# Substitutions in a nanobody against a Bacillales family 2 glycosyltransferase

Target, a glycosyltransferase family 2 protein or one domain of it: MKVSVITAVFNGEAYIQEAIDSILGQTYTDLEYIIVNDGSTDKTREILDRIQDPRVKVIHLPENQGAARCMNLAASHATGEWIAVQDADDISLPRRLELQVEHIRKNPKLVLVGSKIDCISGDEGGN

Starting nanobody: EVQLVESGGGVVQPGGSLRLSCVASRIILSLHIMAWYRQTPGNQRDWLATILRSGRTFYADSVKGRFTVSRDNAKNTVYLQMNSLRPEDTALYYCRDTIKNYWGQGTLVTVSS

Predicted complex (target, then binder):
């Protein structure tokens, strides 16, 4: 079961690297990660261009168009059966996607498109 | 090609300690996300700990407070310090490069009286 992770980022040089690393370090490996750079003016582009994981696709916009449009664009490139939202300034716990996939398999009618249930808090040291 | 070689496994009594090492070759370890797993016969590999490029660490509940993952970039080595070992910690222990999805060969830890 392939999961498409999507992130929109604008001027995220202070936090985007760790957000990306938290997704690339997931225990669940069958994922693609689509990142839309919303016309950042800081070092965000340089950080994104250095990613060396073949699961990652980066889309650079020439100017800011807003988070909603960027998330829709990222979703339009998704090829996975399920979409997981990763906010650019948040850290996913290592088992996030594994547990979400397990939940989906137990509830086959469940749809998680556009879910933000795992964003914000910045939890550390947990599963 | 990336190679990960675990070492430091052995036989130890309950309550004892071991330090596992994972030496990486052909990568710059500070640019990678490393994790430790363990496996008992007939079971899937269980995630234990992750260390991000930033040095931020995460632990499975079953080992939190007893195990510590760390990294020495000068030696290109990731460590797993295991304290207060229990018989249920008996397993084959693996390190993993999560970006390149490479695994080591494993090192056996046996905790028995």
């Amino acid at each position: 079961m392939k999961v498409s992770v999507i992130t929109a980022v604008f001027n995220g040089e202070a936090y985007i690297q760790e957000a990306i690393d938290s997704i690339l370090g997931q225990t669940y490996t069958d994922l693609e990660y689509i990142i839309v750079n919303d016309g950042s003016t800081d070092k965000t582009r340089e950080i994104l261009d250095r990613i060396q994981d073949p699961r990652v696709k980066v889309i650079h916009l020439p100017e800011n168009q807003g988070a909603a449009r960027c998330m829709n664009l990222a979703a339009s490139h998704a090829t996975g059966e399920w979409i997981a939202v990763q906010d650019a300034d948040d850290i996913s716990l290592p088992r996030r996607l594994e547990l979400q996939v397990e939940h989906i398999r137990k509830n086959p009618k469940l749809v998680l498109v556009g879910s933000k249930i795992d964003c914000i808090s910045g939890d550390e040291g947990g599963n | 090609e990336v190679q990960l070689v675990e070492s430091g496994g052995g036989v130890v009594q309950p309550g004892g300690s071991l330090r596992l090492s994972c030496v990486a070759s052909r990568i710059i370890l500070s640019l990678h996300i490393m994790a430790w797993y363990r496996q008992t016969p007939g079971n899937q590999r269980d995630w234990l700990a992750t260390i991000l490029r930033s040095g931020r660490t995460f632990y499975a509940d079953s080992v939190k407070g007893r195990f510590t993952v760390s990294r020495d970039n000068a030696k290109n080595t990731v460590y797993l310090q295991m304290n207060s070992l229990r018989p249920e910690d008996t397993a084959l222990y693996y390190c993993r490069d999560t970006i390149k999805n490479y695994w080591g060969q494993g090192t056996l830890v046996t905790v028995s009286s």

The modelled site covered a target helix bearing Glu18, Asp21, Leu24 and Gly25, along with loop residues including Thr27, Asp53, Ile91, Leu93, Pro94 and Arg95. Numbering runs sequentially along each chain, not by an antibody scheme.

Among the binder's three binding loops, CDR1 placed Ile33 against the helix, CDR2 spanned the helix and the loop around target Ile91, and CDR3 set Ile99 beside target Asp53. The binder's framework Trp47 lay against target Thr27, Pro94 and Arg95.

All structures and binding outcomes were computed, not measured. Each candidate was compared with the template, the best design up to that point.

## Candidate 1: Thr50Leu

With Thr50Leu, the binder was predicted to bind about as well as the template, which stayed unchanged. Framework Thr50 had only grazed target Pro94. The larger leucine rested against target Gly25 and Pro94, but binder Ile33 lost its contact with Gly25, so the gain and loss may have cancelled.

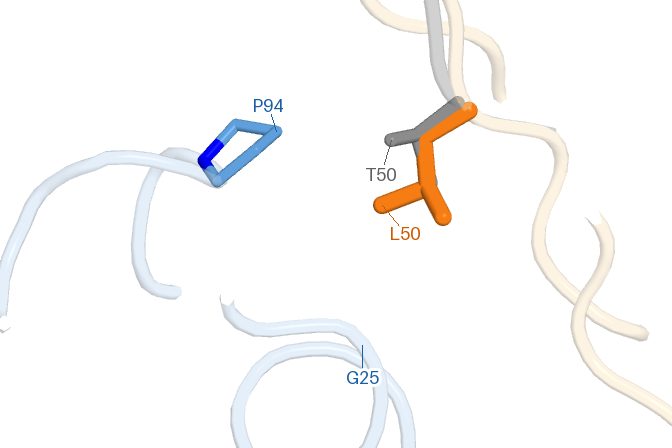
Thr50Leu beside target Gly25 and Pro94, with the old side chain gray, the new one orange and target residues blue. These views use one predicted model apiece and draw its polar contacts as dashes; some don't hold up in repeat predictions, and the text doesn't count them.

## Candidate 2: Arg56Ile and Asn101Thr

The variant carrying Arg56Ile and Asn101Thr was expected to associate far less readily than the template and was dropped. Binder Arg56 had lain against target Glu18 and Ile91 and formed a salt bridge with Glu18, whereas Asn101 in CDR3 had no consistent partner. The variant could not be placed reliably. Losing the charge pair is a plausible cause, although neither substitution was tested alone.

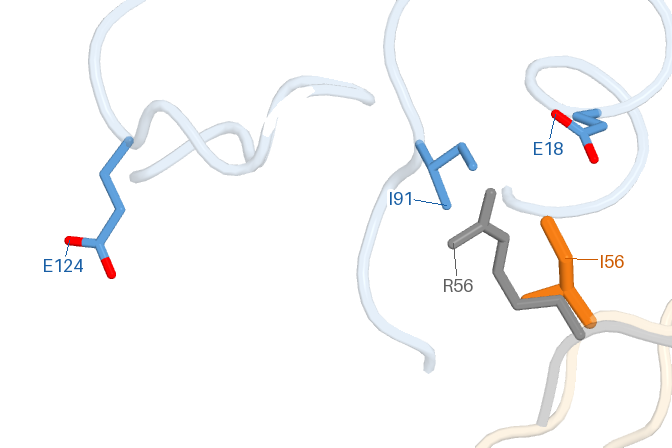
Arg56Ile with target Glu18, Ile91 and Glu124.

## Candidate 3: Arg96Gly and Thr98Leu

Arg96Gly and Thr98Leu left the nanobody a much weaker predicted binder, and neither was kept. In CDR3, Arg96 had brushed target Thr27 and Thr29, and Thr98 had skimmed target Leu24, Gly25 and Arg55. Such faint contacts hardly explain the drop, and no dependable complex emerged. Glycine may have loosened the base of the loop, or leucine may have fitted poorly.

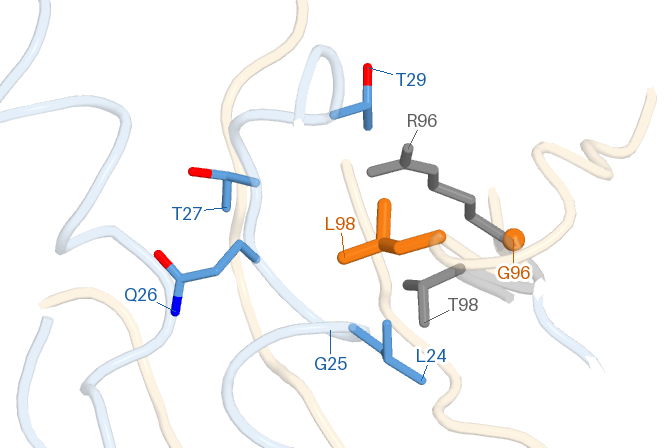
Arg96Gly and Thr98Leu laid onto the earlier design's pose, near target Leu24, Gly25, Thr27 and Thr29.

## Candidate 4: Leu52Val

Compared with the template, the Leu52Val variant ranked far lower for predicted binding and was discarded. Leu52 in CDR2 had sat against target Asp21, while the variant's position was uncertain. Valine is also hydrophobic, but it is shorter and branches closer to the backbone. The result suggested that reach and shape mattered at this part of the helix.

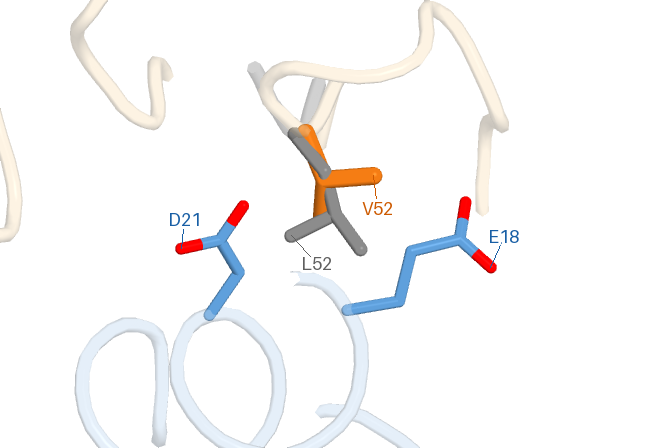
Leu52Val with target Glu18 and Asp21.

## Candidate 5: Arg56Asn and Phe58Ser

Arg56Asn and Phe58Ser sent predicted binding sharply downward, so the template stood. Binder Phe58 had covered the nonpolar patch of target Ile91, Leu93 and Pro94, next to the salt bridge from Arg56 to target Glu18. Small, neutral, polar residues would probably replace neither interaction. No reliable bound structure was obtained, and the two effects could not be separated.

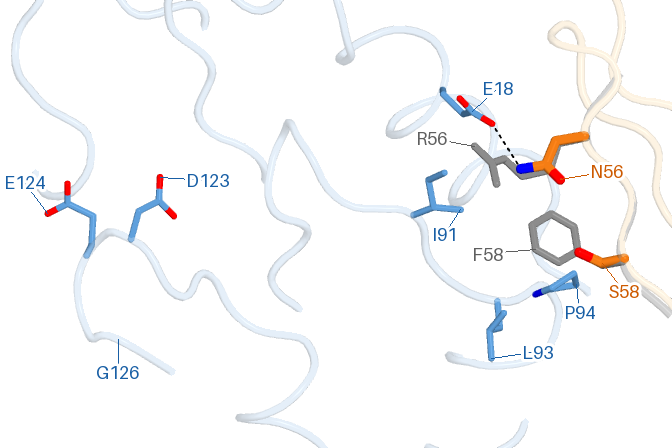
Arg56Asn and Phe58Ser with target residues including Glu18, Ile91, Leu93 and Pro94.

## Candidate 6: Thr57Arg and Thr98Met

With Thr57Arg and Thr98Met, the binder ranked above the template in predicted binding, and both were carried forward. Neither threonine nor arginine at binder position 57 engaged the target consistently. Met98 settled against target Gly25, which threonine had only skimmed, and binder Ile99 gained contact with target Leu24. Glycine leaves the helix surface open, and a flexible methionine may have filled that space, though Arg57 could also have contributed.

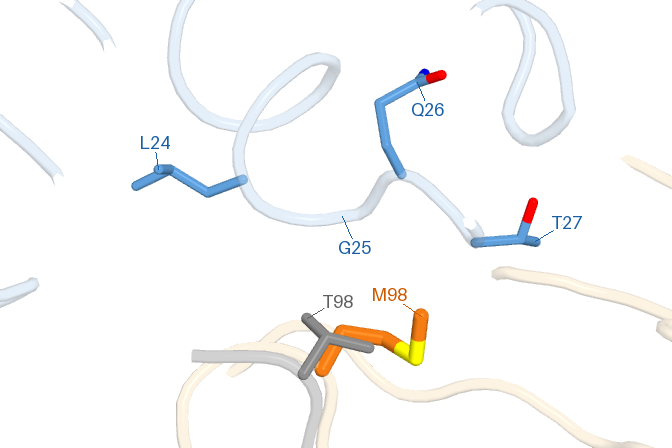
Thr98Met with target Leu24, Gly25, Gln26 and Thr27.

## Candidate 7: Ile99Met

Ile99Met made the nanobody a stronger predicted binder and entered the template. Binder Ile99 had leaned on target Leu24, whereas methionine made only glancing contact with target Gln52 and Asp53. Binder Arg53 also lost its close packing with target Asp21. The gain belonged to this single substitution, but the contacts did not explain it.

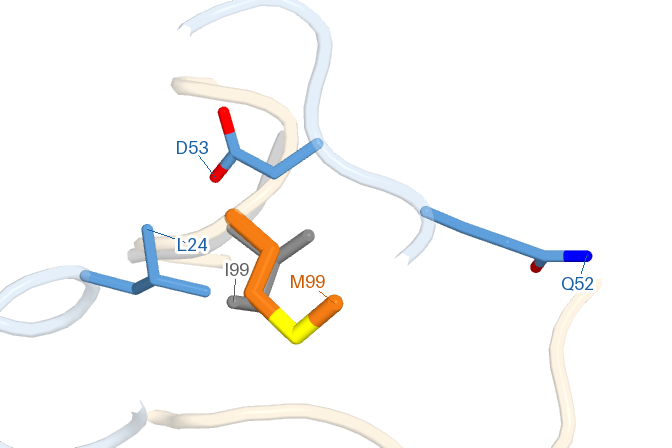
Ile99Met with target Leu24, Gln52 and Asp53.

## Candidate 8: Ile28Pro and Ser54Asn

The variant with Ile28Pro and Ser54Asn was predicted to associate more readily and became the template. Binder position 28 had no regular target contact before or after, and Asn54 hydrogen-bonded to target Glu18 as serine had. The amide may have offered better geometry, or proline may have stiffened CDR1. The pair did not reveal which mattered.

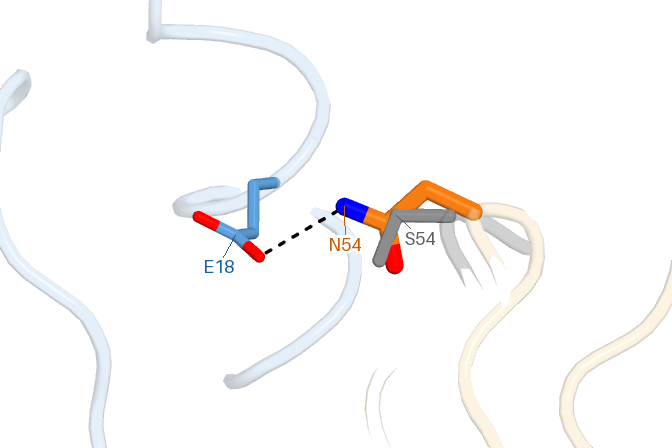
Ser54Asn with target Glu18.

## Candidate 9: Asn54Ser and Met99Ile

Set against the template, the double reversion Asn54Ser and Met99Ile ranked lower for computed binding and was not kept. Serine preserved the hydrogen bond to target Glu18. Methionine had lightly touched target Leu24, Gln52, Asp53 and Arg55 in this template, while isoleucine brushed only Asp53. Binder Arg53 regained its packing with target Asp21. Because Pro28 remained, at least one of Asn54 and Met99 appeared useful, in agreement with candidate 7.

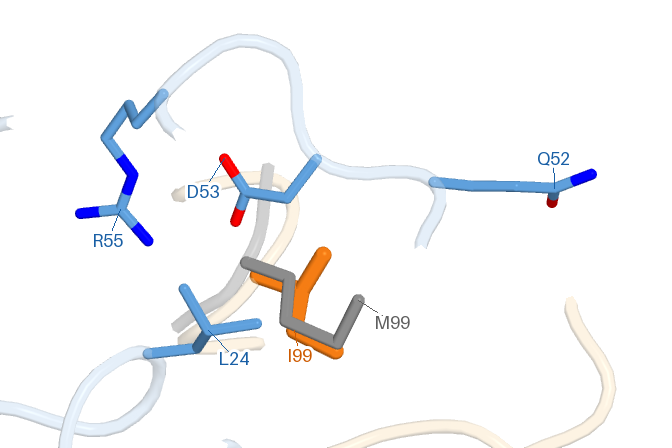
Met99Ile with target Leu24, Gln52, Asp53 and Arg55.

## Candidate 10: Asn54Ile

Asn54Ile moved predicted binding downward, and the binder kept Asn54. Isoleucine still lay against target Glu18, but the hydrogen bond was gone. A carboxylate generally favors a hydrogen-bond donor, such as serine or asparagine, over a hydrocarbon neighbor, which probably accounted for the loss.

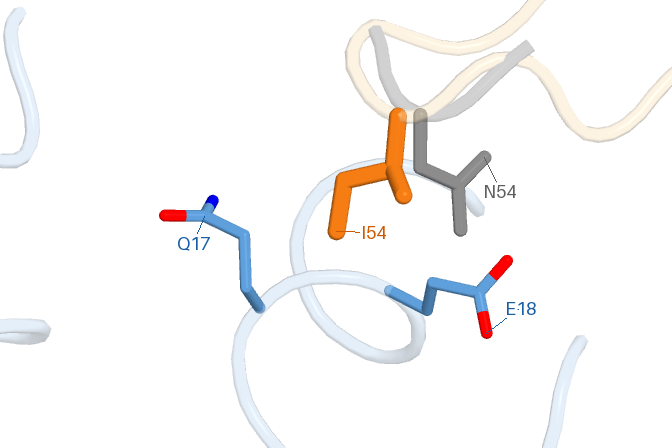
Asn54Ile with target Gln17 and Glu18.

## Candidate 11: His32Arg and Lys100Gly

With His32Arg and Lys100Gly, the nanobody was expected to bind better than the template, and both were adopted. Binder position 32 had no lasting target contact in either form, and Gly100 gave up lysine's faint contact with target Gln52. Direct contacts therefore offered no explanation. Glycine might have let CDR3 relax, or arginine might have attracted the acidic site from a distance.

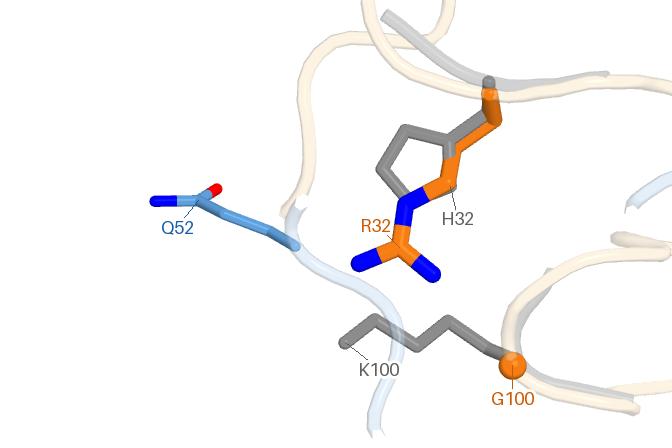
His32Arg and Lys100Gly with target Gln52.

## Candidate 12: Leu52Lys and Asn54Lys

The Leu52Lys and Asn54Lys variant was modelled as associating far less readily, leaving the template in place. Binder Leu52 had rested on target Asp21, and Asn54 had hydrogen-bonded to target Glu18. Lysines might seem natural partners for these acids, yet no trustworthy bound arrangement emerged. They may have fitted badly or crowded positive charge beside binder Arg53 and Arg56.

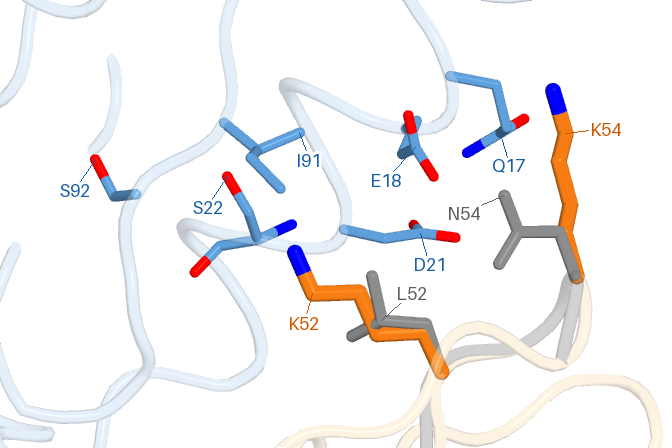
Leu52Lys and Asn54Lys laid onto the earlier design's pose, near target Gln17, Glu18, Asp21 and Ile91.

## Candidate 13: Arg53Thr and Asn54Ile

Arg53Thr and Asn54Ile produced a weaker predicted binder and were set aside. Thr53 replaced arginine's salt bridge to target Asp21 with close packing and hydrogen bonding, including a backbone bond, and binder Met99 gained contact with target Asp53. Ile54 again met target Glu18 without a hydrogen bond. Since Asn54Ile had been unfavorable alone, threonine's own effect was unclear, but the new contacts did not rescue the pair.

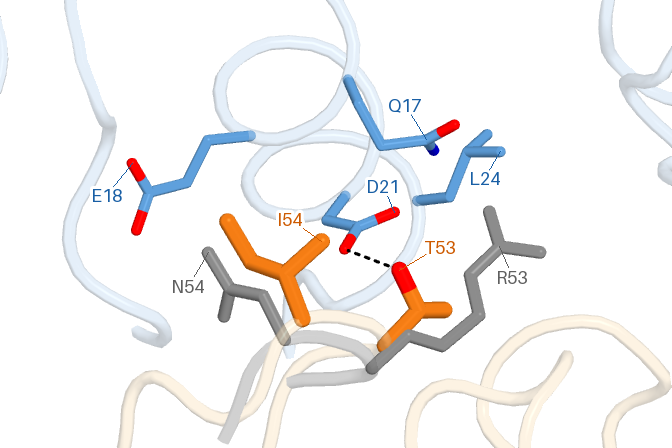
Arg53Thr and Asn54Ile with target Gln17, Glu18, Asp21 and Leu24.

## Candidate 14: Asn54Ala and Phe58Tyr

Relative to the template, the Asn54Ala and Phe58Tyr variant ranked lower for predicted binding and was dropped. Alanine lost the hydrogen bond to target Glu18 and scarcely reached it. Tyrosine stayed against target Leu93 and Pro94 but lacked phenylalanine's contact with Ile91, perhaps because its hydroxyl shifted the ring. Either loss could have been responsible.

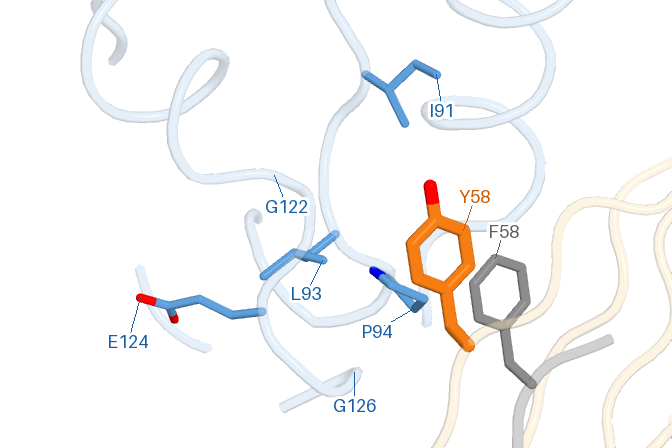
Phe58Tyr with target residues including Ile91, Leu93 and Pro94.

## Candidate 15: Ile33Thr and Met99Leu

With Ile33Thr and Met99Leu, computed binding fell steeply, and the template was retained. Binder Ile33 had covered target Asp21, Leu24 and Gly25, and in this template Met99 also rested on Leu24. The variant had no well-defined placement. A smaller, more polar threonine may have weakened the nonpolar cover over the helix, though branched leucine could also have fitted less well than methionine.

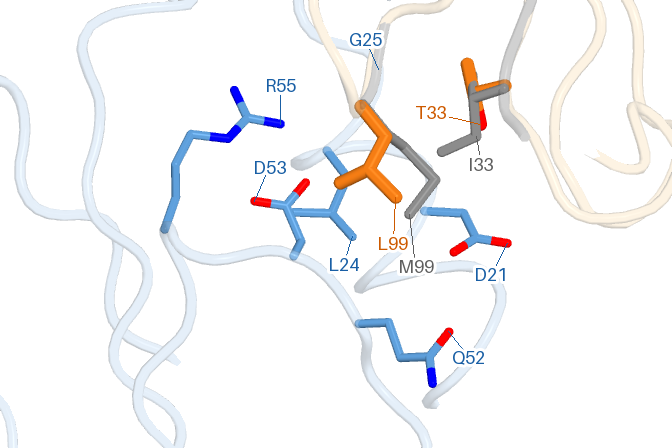
Ile33Thr and Met99Leu laid onto the earlier design's pose, near target Asp21, Leu24, Gly25 and Asp53.

## Candidate 16: Ile33Thr and Leu52Val

With Ile33Thr and Leu52Val, the binder ranked far below the template in predicted binding, and neither was adopted. Both original side chains had met target Asp21, with Ile33 extending over Leu24 and Gly25. The new complex was too uncertain to interpret. Leu52Val alone had caused a large drop on an earlier template, so this result said little about Ile33Thr itself.

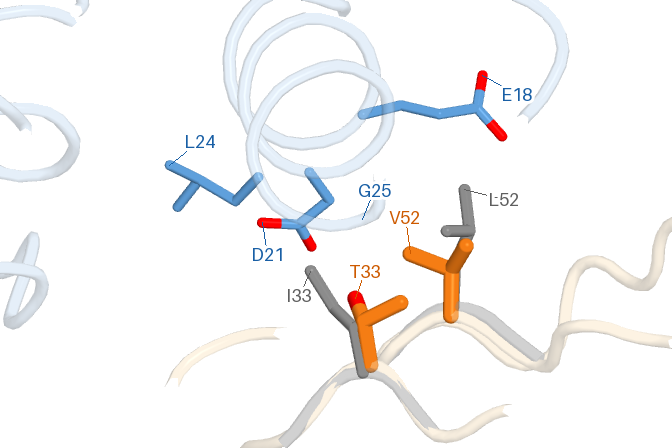
Ile33Thr and Leu52Val laid onto the earlier design's pose, near target Glu18, Asp21, Leu24 and Gly25.

## Candidate 17: Leu52Phe

The Leu52Phe variant was predicted to associate less readily than the template, so leucine stayed. The ring kept leucine's contact with target Asp21 and also reached Glu18 and Ser22. Its bulk may have crowded these polar residues or shielded them from water without supplying hydrogen bonds. Together with the larger drop for valine, this suggested a space suited to leucine's size and shape.

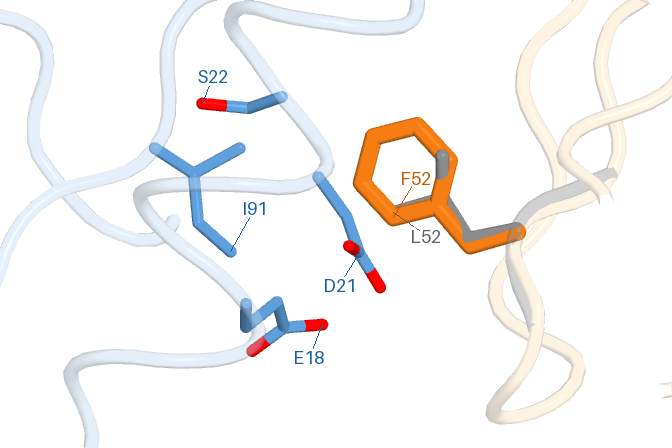
Leu52Phe, with the old binder laid onto the new pose, near target Glu18, Asp21, Ser22 and Ile91.

## The final design

The best design overall was candidate 11, which carried Ile28Pro, His32Arg, Ser54Asn, Thr57Arg, Thr98Met, Ile99Met and Lys100Gly. Its predicted binding was far better than that of the starting nanobody, and its interface was modelled with confidence.

Final sequence: EVQLVESGGGVVQPGGSLRLSCVASRIPLSLRIMAWYRQTPGNQRDWLATILRNGRRFYADSVKGRFTVSRDNAKNTVYLQMNSLRPEDTALYYCRDMMGNYWGQGTLVTVSS

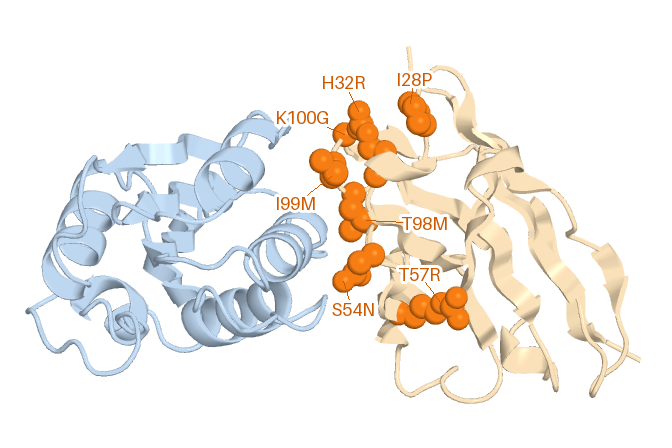
The whole final complex, with the target pale blue, the binder pale orange and side chains that differ from the start as orange spheres.

## What this target wanted from a binder

The predictions favored a CDR2 with well-placed polar partners for the acidic helix. Binder Arg53 paired with target Asp21, while Arg56 and the hydrogen-bond donor Asn54 engaged target Glu18. Leucine was preferred at binder position 52, where single substitutions to a smaller or a larger side chain both lowered predicted binding.

Around these, the models favored hydrophobic side chains: binder Ile33 over the helix, Phe58 on target Ile91, Leu93 and Pro94, and flexible Met98 and Met99 by target Gly25 and Leu24. Of these, only Met99 was tested alone. Binder Trp47 lay against target Thr27, Pro94 and Arg95 in both the starting and final designs but was never varied.

The predictions argued most directly against valine or phenylalanine at binder position 52 and isoleucine at 54. Paired substitutions also cautioned against removing Arg56 or Arg96, making positions 33 or 58 more polar, and placing lysines at 52 and 54 simply because the target surface was acidic.